# Nanobody variants against mouse Stard4

Target, mouse StAR-related lipid transfer protein 4 (Stard4): ASISTKLQNTLIQYHSIKEDEWRVAKKVKDVTVWRKPSEEFNGYLYKAQGVMDDVVNNVIDHIRPGPWRLDWDRLMTSLDVLEHFEENCCVMRYTTAGQLLNIISPREFVDFSYTVGYEEGLLSCGVSVEWSETRPEFVRGYNHPCGWFCVPLKDSPSQSLLTGYIQTDLRGMIPQSAVDTAMASTLANFYSDLRKGLR

Starting nanobody, numbered sequentially along the chain: EVQLVESGGGLVQPGGSLRLSCAASGFTFSSYSYIGWVRRAPGKGEELVARISPSGGSTSYADSVKGRFTISADISKNTAYLQMNSLRVEDTAVYYCARKPGWSYSGTKAFDYWGQGTLVTVSS

In silico complex, binder last:
């Protein structure tokens, strides 16, 4: 209860950060990626926003832990639910492919995931947790509080607005320019890949 | 042990309708898995025509069947359904019900359990 409440409140706080605190990091079509220094670690908090041509439930079902995620997300290579508490919260372990010609080698993350109502839509959020089991083929990364807000588009209820907040410590020895490039590109690709998965 | 049992196939004229059923046992429907209908026509590969996450109600359809087929689930009966309307000759196939797990699935997008299939023939 306290981890889910703190996580939710943190994401709502991020969603209230004023526009002038953000700097644009990338724009691709109608998707904008912004960033600001993270207060959680030596790195950036990224914000991304774009319109999805589907209703909130379908969009969030494709993002939250579940069977849809690996159908569309080309970066994610595996997904396991290690503990499930309720339909809306679990501990999951997922892995990512190598990026930038393996300058960023495959990573794994063990995250608490929590999905809850937000306004007329949903918030699916997460944060990494301690998990002692490690695997030598992966570098264990750490997601600081992160999540996706999805609400119906005001004038087009068959569409939704998807806003994400991501702050990932990839760990290991990676050049900072590679980290910055990978984070911005990953967020832009997330939207394009998800749009294809929803069709 | 997980079982999926299809029923409801048969012979129907073009423009007609059929409803397929997929009764599941050995697991309970949840948002952490989906049930899919896959069809295989003679001499052709497999086509995933519809998917449903039963507890969340999320669905997806192949372009070839959108607007004509509807997938649904009754969680209390642990059964998924495929309502097939406006059937065409090219819908003739063996239809399989299959499960894709969301949490015990690592490294692939494979279905882990399949039914034996039910034949649908659309012919004059």

All structures and binding effects described here are computed predictions, not measurements.

## Variant 1: serine 53 to asparagine, proline 101 to serine

The binder with these changes is a weaker predicted hit than the running best, the starting design. Beforehand, its CDR2 residue Ser53 rests against target Trp68, while Pro101 in CDR3 has no lasting contact. The variant cannot be placed reliably on the target, so contacts do not reveal which change hurts. Neither is kept.

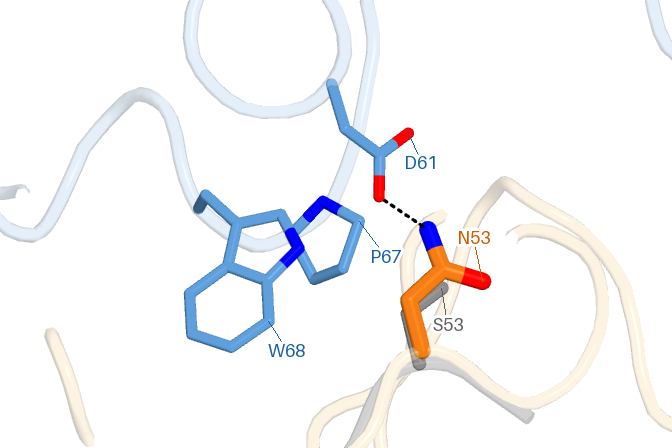
Serine 53 to asparagine near target Asp61, Pro67 and Trp68, with the old side chain gray, the new one orange and target residues blue. Here and below, any dashes link polar atoms that lie close in one sampled model; a bond that most other predictions lack is treated as absent in the text.

## Variant 2: serine 30 to tyrosine, serine 53 to leucine, tyrosine 105 to glutamine, serine 106 to tyrosine, lysine 109 to tyrosine

This variant is predicted to associate far less readily than the running best and is dropped. The changes replace binder Ser53, on target Trp68, and binder Tyr105 and Lys109, both on target Leu70. Two marginally contacting serines also become bulky rings. Crowding is possible, but no dependable pose remains to show it.

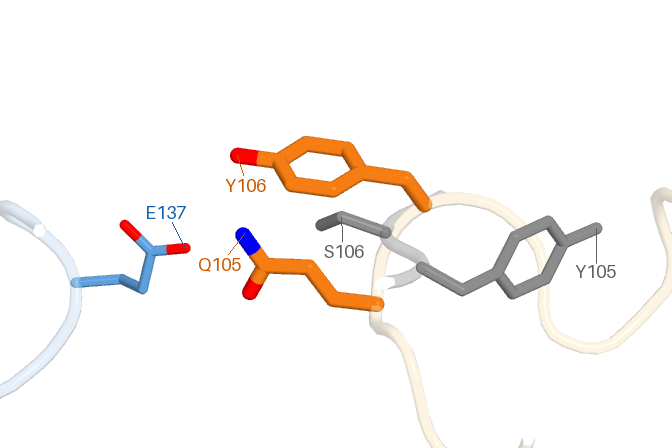
Tyrosine 105 to glutamine and serine 106 to tyrosine, with target Glu137 and the old binder overlaid on the new pose.

## Variant 3: serine 31 to arginine, arginine 51 to tyrosine, threonine 59 to valine, serine 106 to histidine, glycine 107 to threonine

Predicted affinity shows a steep decline from the running best, which stays. Binder Ser31 originally hydrogen-bonds to target Glu87, and binder Arg51 lies against target Trp68 while forming a salt bridge with target Asp71. The other three positions only graze the surface. Tyrosine cannot supply that charge pair, a plausible cost, although the new pose is uncertain and no change is isolated.

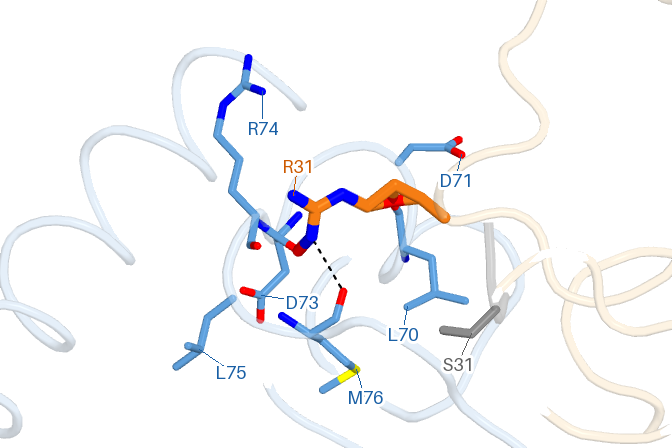
Serine 31 to arginine, with target Leu70, Asp71 and Asp73 through Met76, and the old binder overlaid on the new pose.

## Variant 4: proline 101 to serine, tryptophan 103 to valine

Computed affinity after these changes stands below that of the running best, so both are discarded. Binder Trp103 originally meets target Val81, in a strand, through packing and a hydrogen bond between backbones. Binder Pro101 has no regular partner. Without a trustworthy new pose, the contacts leave the decline unexplained.

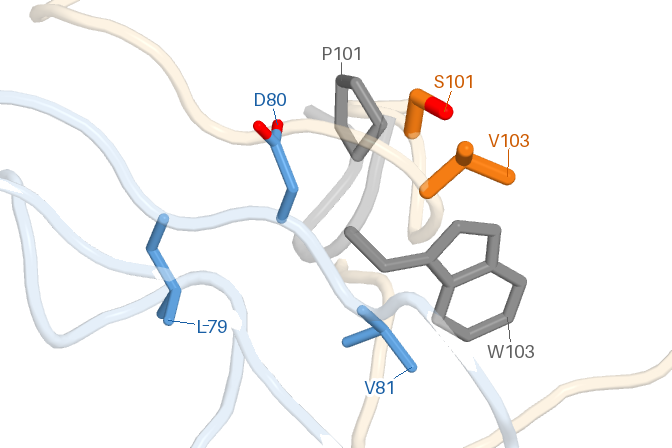
Tryptophan 103 to valine and proline 101 to serine, with target Leu79, Asp80 and Val81.

## Variant 5: proline 101 to serine, tryptophan 103 to threonine, serine 104 to threonine, serine 106 to threonine, threonine 108 to tyrosine

The binder with this CDR3 is a stronger predicted hit and becomes the running best. Its Thr103 gives up the hold on target Val81 and only brushes target Leu79. However, binder Thr104 now hydrogen-bonds to target Asp80, and binder Thr106 sits against target Leu70. Threonine offers both a hydroxyl and a methyl group, which may suit this mixed surface. Binder Ser101 and Tyr108 make no lasting contact, and the gain belongs to the set.

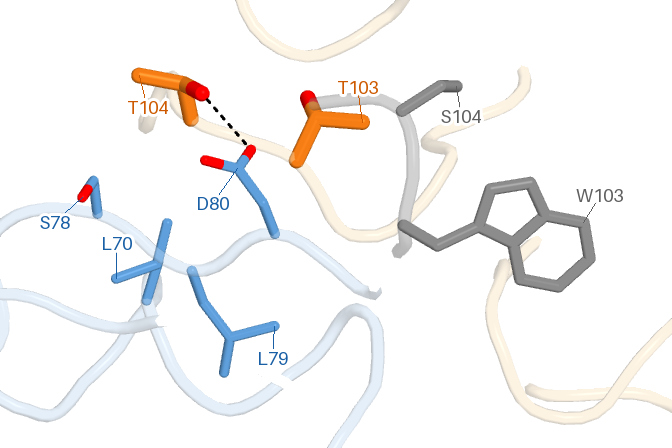
Tryptophan 103 to threonine and serine 104 to threonine, with target Leu70, Ser78, Leu79 and Asp80, and the old binder overlaid on the new pose.

## Variant 6: isoleucine 52 to leucine

This variant is expected to associate much less readily than the running best and is rejected. Binder Ile52 only skims target Trp68, yet its isomer leaves no reliable pose. Direct contacts do not explain this; moving the side-chain branch may disturb the binder's neighboring Arg51 and Ser53.

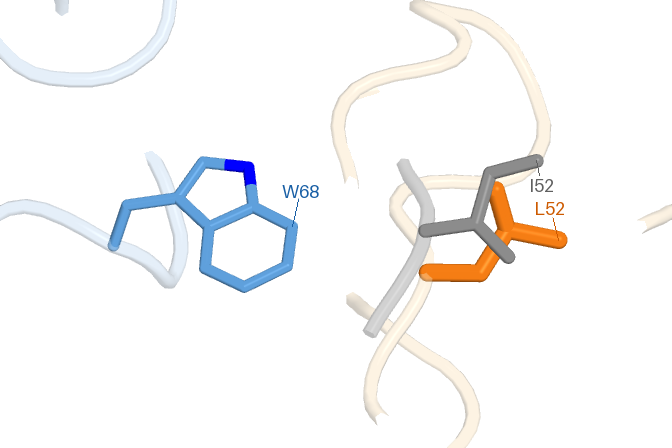
Isoleucine 52 to leucine, with target Trp68.

## Variant 7: tyrosine 108 to threonine, alanine 110 to tyrosine

Modelled affinity shows an improvement over the running best, and both changes carry forward. The binder's restored Thr108 nestles against target Leu70 and Asp71, where tyrosine had no stable contact. Binder position 110 stays unengaged. Elsewhere, binder Thr103 and Tyr105 gain backbone hydrogen bonds with target Val81 and Leu79, respectively, suggesting that CDR3 lies better along the strand. Binder Tyr32 also gains packing against target Glu87.

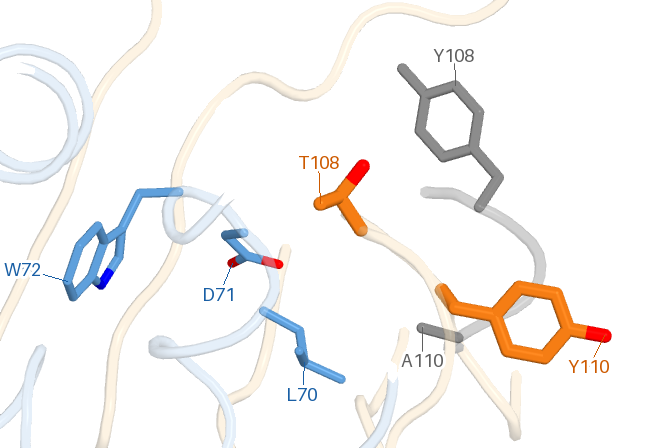
Tyrosine 108 to threonine and alanine 110 to tyrosine, with target Leu70, Asp71 and Trp72, and the old binder overlaid on the new pose.

## Variant 8: glycine 102 to alanine, threonine 104 to valine, tyrosine 110 to alanine

Predicted affinity after these changes stands about level with that of the running best, which is retained. Unlike glycine, binder Ala102 packs against target Gly66 and pairs backbones with target Val81. However, binder Val104 lacks the hydroxyl to bond with target Asp80, and binder Tyr105 loses its packing against target Gly66 and Pro67 and its backbone bond to target Leu79. Gains and losses may cancel.

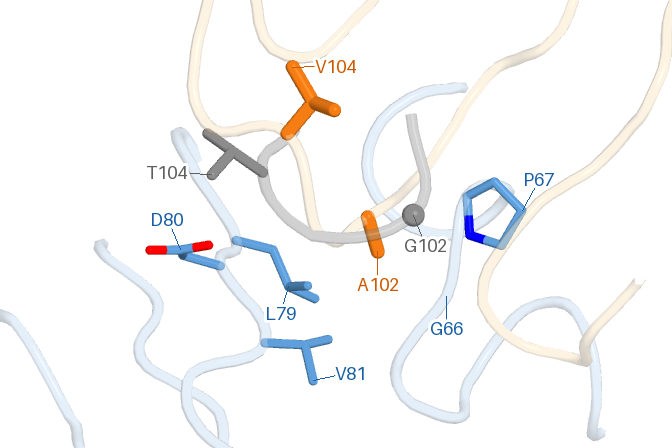
Glycine 102 to alanine and threonine 104 to valine, with target Gly66, Pro67 and Leu79 through Val81.

## Variant 9: serine 31 to lysine, arginine 51 to threonine, threonine 106 to leucine

The binder with these changes is a far weaker predicted hit than the running best and is set aside. It has no credible pose. As in variant 3, it lacks the Ser31 hydroxyl and Arg51 charge that engage target Glu87 and Asp71, while the replaced Thr106 made only glancing contacts. This points to the polar anchors without separating their contributions.

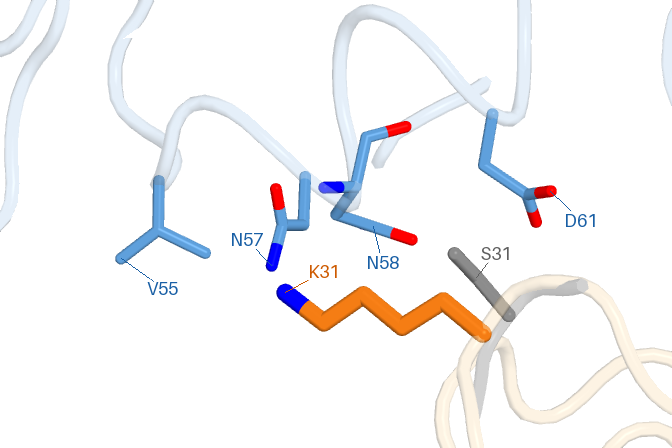
Serine 31 to lysine, with target Val55, Asn57, Asn58 and Asp61, and the old binder overlaid on the new pose.

## Variant 10: tyrosine 32 to valine, tyrosine 34 to valine, serine 53 to methionine, threonine 108 to asparagine

This variant is modelled to associate far less readily than the running best and is not kept. In CDR1, Val32 loses the ring's broad contact with target Pro65, Val81, His84, Glu87 and Cys90. Binder Val34 still reaches target Pro67, but not Trp68 or Asp71. Binder Met53 lies on target Pro67 and Trp68, while binder Asn108 disengages. The pose shifts, and binder Ser31 releases target Glu87. Valine plausibly lacks the reach and hydrogen bonding of the tyrosines.

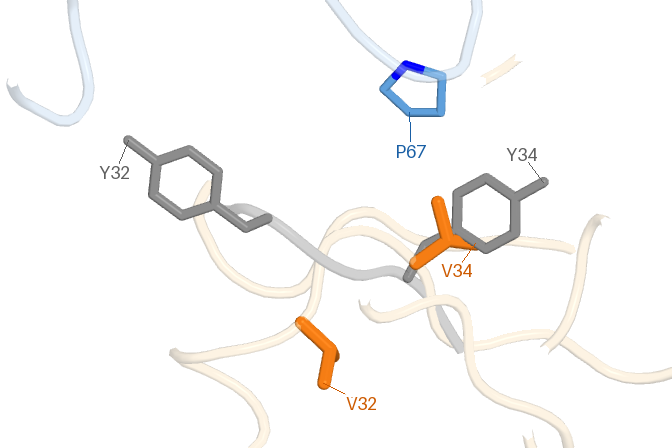
Tyrosine 32 to valine and tyrosine 34 to valine, with target Pro67 and the old binder overlaid on the new pose.

## Variant 11: glycine 102 to alanine, threonine 104 to valine, tyrosine 105 to serine, tyrosine 110 to alanine

Computed affinity shows an improvement over the running best, and all four changes are adopted. Binder Ala102 again meets target Gly66, and takes over from binder Thr103 the backbone bond to target Val81. Binder Val104 and Ser105 merely brush target Asp80, while binder Lys109 gains packing against target Leu70.

Only Ser105 distinguishes this design from variant 8, so it earns the credit in this background, despite contacting less than tyrosine. Removing the ring may let the loop settle once Ala102 occupies the same patch.

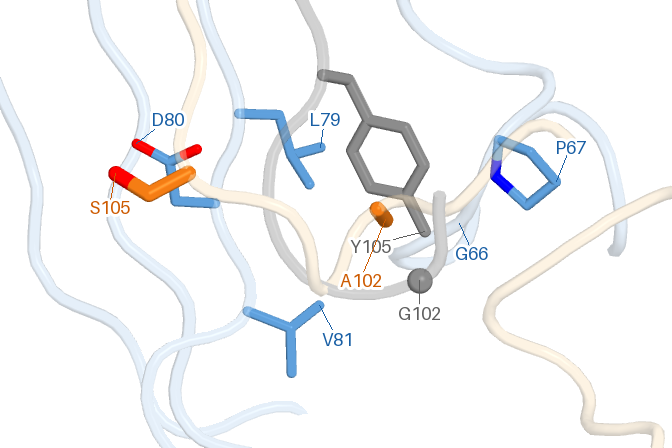
Tyrosine 105 to serine and glycine 102 to alanine, with target Gly66, Pro67 and Leu79 through Val81, and the old binder overlaid on the new pose.

## Variant 12: glycine 36 to histidine

Expected affinity after this change stands far below that of the running best, so glycine stays. Binder Gly36 has no persistent target contact, and the variant has no reliable pose. The cause may be internal, with a ring crowding the nanobody's own fold.

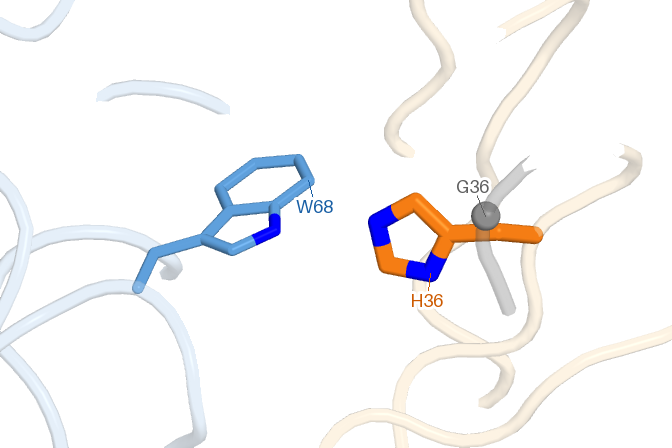
Glycine 36 to histidine, with target Trp68.

## Variant 13: serine 53 to asparagine

The binder with this change alone is a much weaker predicted hit than the running best and is discarded. Its Ser53 fits against target Trp68, whereas asparagine yields no convincing placement. The larger amide may be hard to accommodate with the surrounding loops as they are.

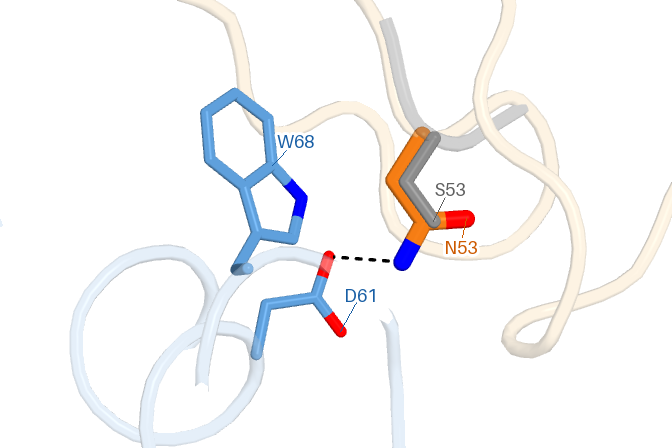
Serine 53 to asparagine, with target Asp61 and Trp68.

## Variant 14: serine 33 to isoleucine, serine 53 to asparagine

In the predictions, this variant probably associates less readily than the running best, which stays. Binder Asn53 now does rest on target Trp68, and binder Ile33, like serine, grazes target Pro67. Binder Ser58 switches a hydrogen bond from target Asn58 to Trp68, and binder Thr103 loses its packing against target Val81. Comparison with variant 13 suggests that Ile33 softens asparagine's cost, though its own contacts do not show how.

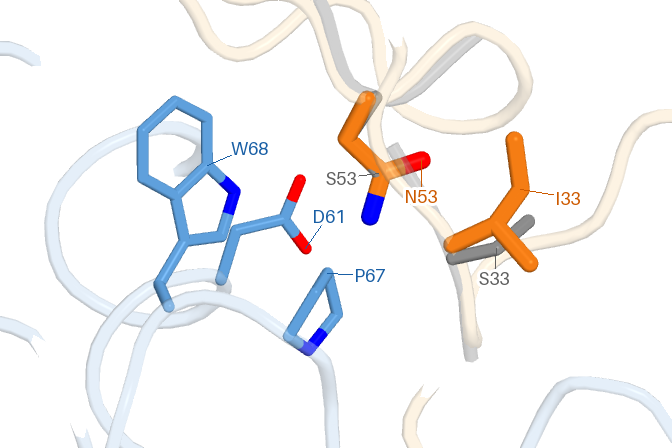
Serine 53 to asparagine and serine 33 to isoleucine, with target Asp61, Pro67 and Trp68.

## Variant 15: serine 33 to valine, alanine 110 to proline

Predicted affinity shows a decline from the running best, and neither change is kept. Binder position 33 still only skims target Pro67, and position 110 remains unengaged. Binder Tyr32 and Thr108 gain packing, but binder Lys109 loses it at target Leu70. Proline may constrain the adjacent backbone, although these mixed shifts give no clear explanation.

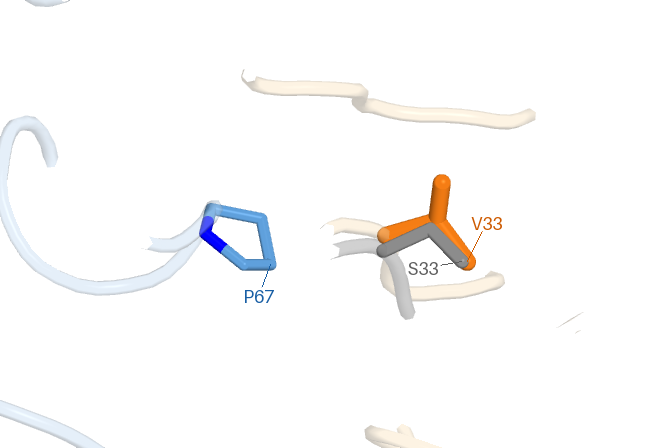
Serine 33 to valine, with target Pro67.

## Variant 16: serine 33 to isoleucine, alanine 102 to leucine, serine 105 to aspartate, threonine 108 to isoleucine

Modelled affinity after these changes stands far above that of the running best, and all are kept. Binder Leu102 gives up the backbone bond to target Val81 but spreads across target Gly66, Pro67 and Leu70, a largely nonpolar patch that plausibly suits a longer aliphatic chain. Binder Ile33 and Asp105 only graze target Pro67 and Asp71, respectively, and binder Ile108 has no lasting partner.

Elsewhere, binder Val104 meets target Thr77, and binder Thr106 meets target Asp71. Binder Tyr32 trades hydrogen bonds to the target backbone for one with target His84. No single change can be credited.

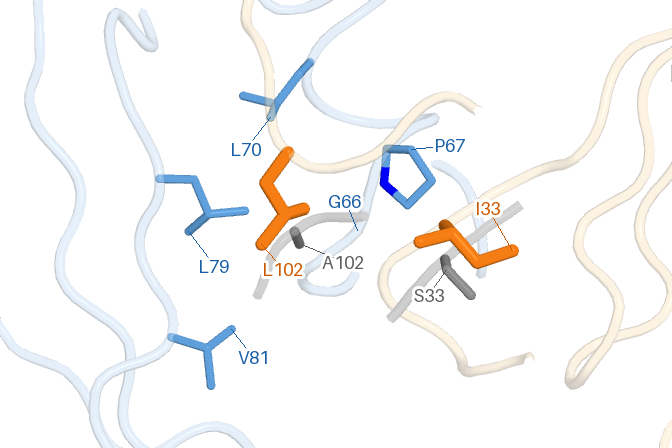
Alanine 102 to leucine and serine 33 to isoleucine, with target Gly66, Pro67, Leu70, Leu79 and Val81.

## The final design and what the predictions favor

Variant 16 is the overall best, with a confidently modelled interface and far better predicted binding than the start.

Final sequence: EVQLVESGGGLVQPGGSLRLSCAASGFTFSSYIYIGWVRRAPGKGEELVARISPSGGSTSYADSVKGRFTISADISKNTAYLQMNSLRVEDTAVYYCARKSLTVDTGIKAFDYWGQGTLVTVSS

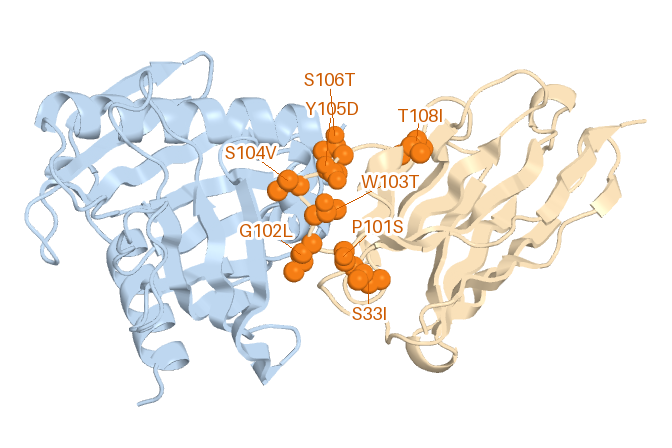
The whole final complex, with the target pale blue, the binder pale orange and side chains that differ from the start as orange spheres.

The predictions favor a binder centered on target Pro67, Trp68, Leu70 and Asp71. Positive side chains at binder Arg51 and Lys100 pair with target Asp71, which also hydrogen-bonds to binder Tyr34. Small binder serines at 53, 58 and 60 lie against target Trp68, with Ser58 also bonding to target Asn57, Asn58 and Asp61. In CDR1, the Ser31 hydroxyl engages target Glu87, and the Tyr32 ring covers target Val81 and His84.

CDR3 has more freedom. The favored combination has nonpolar Leu102 over target Gly66, Pro67 and Leu70, with modest, nonaromatic side chains at binder positions 103 to 106, though most of this evidence comes from grouped changes.

Single changes argue against leucine at binder position 52, asparagine at 53 and histidine at 36. Grouped changes also caution against long basic residues at 31, removing the charge at 51, and shrinking the tyrosines at 32 and 34.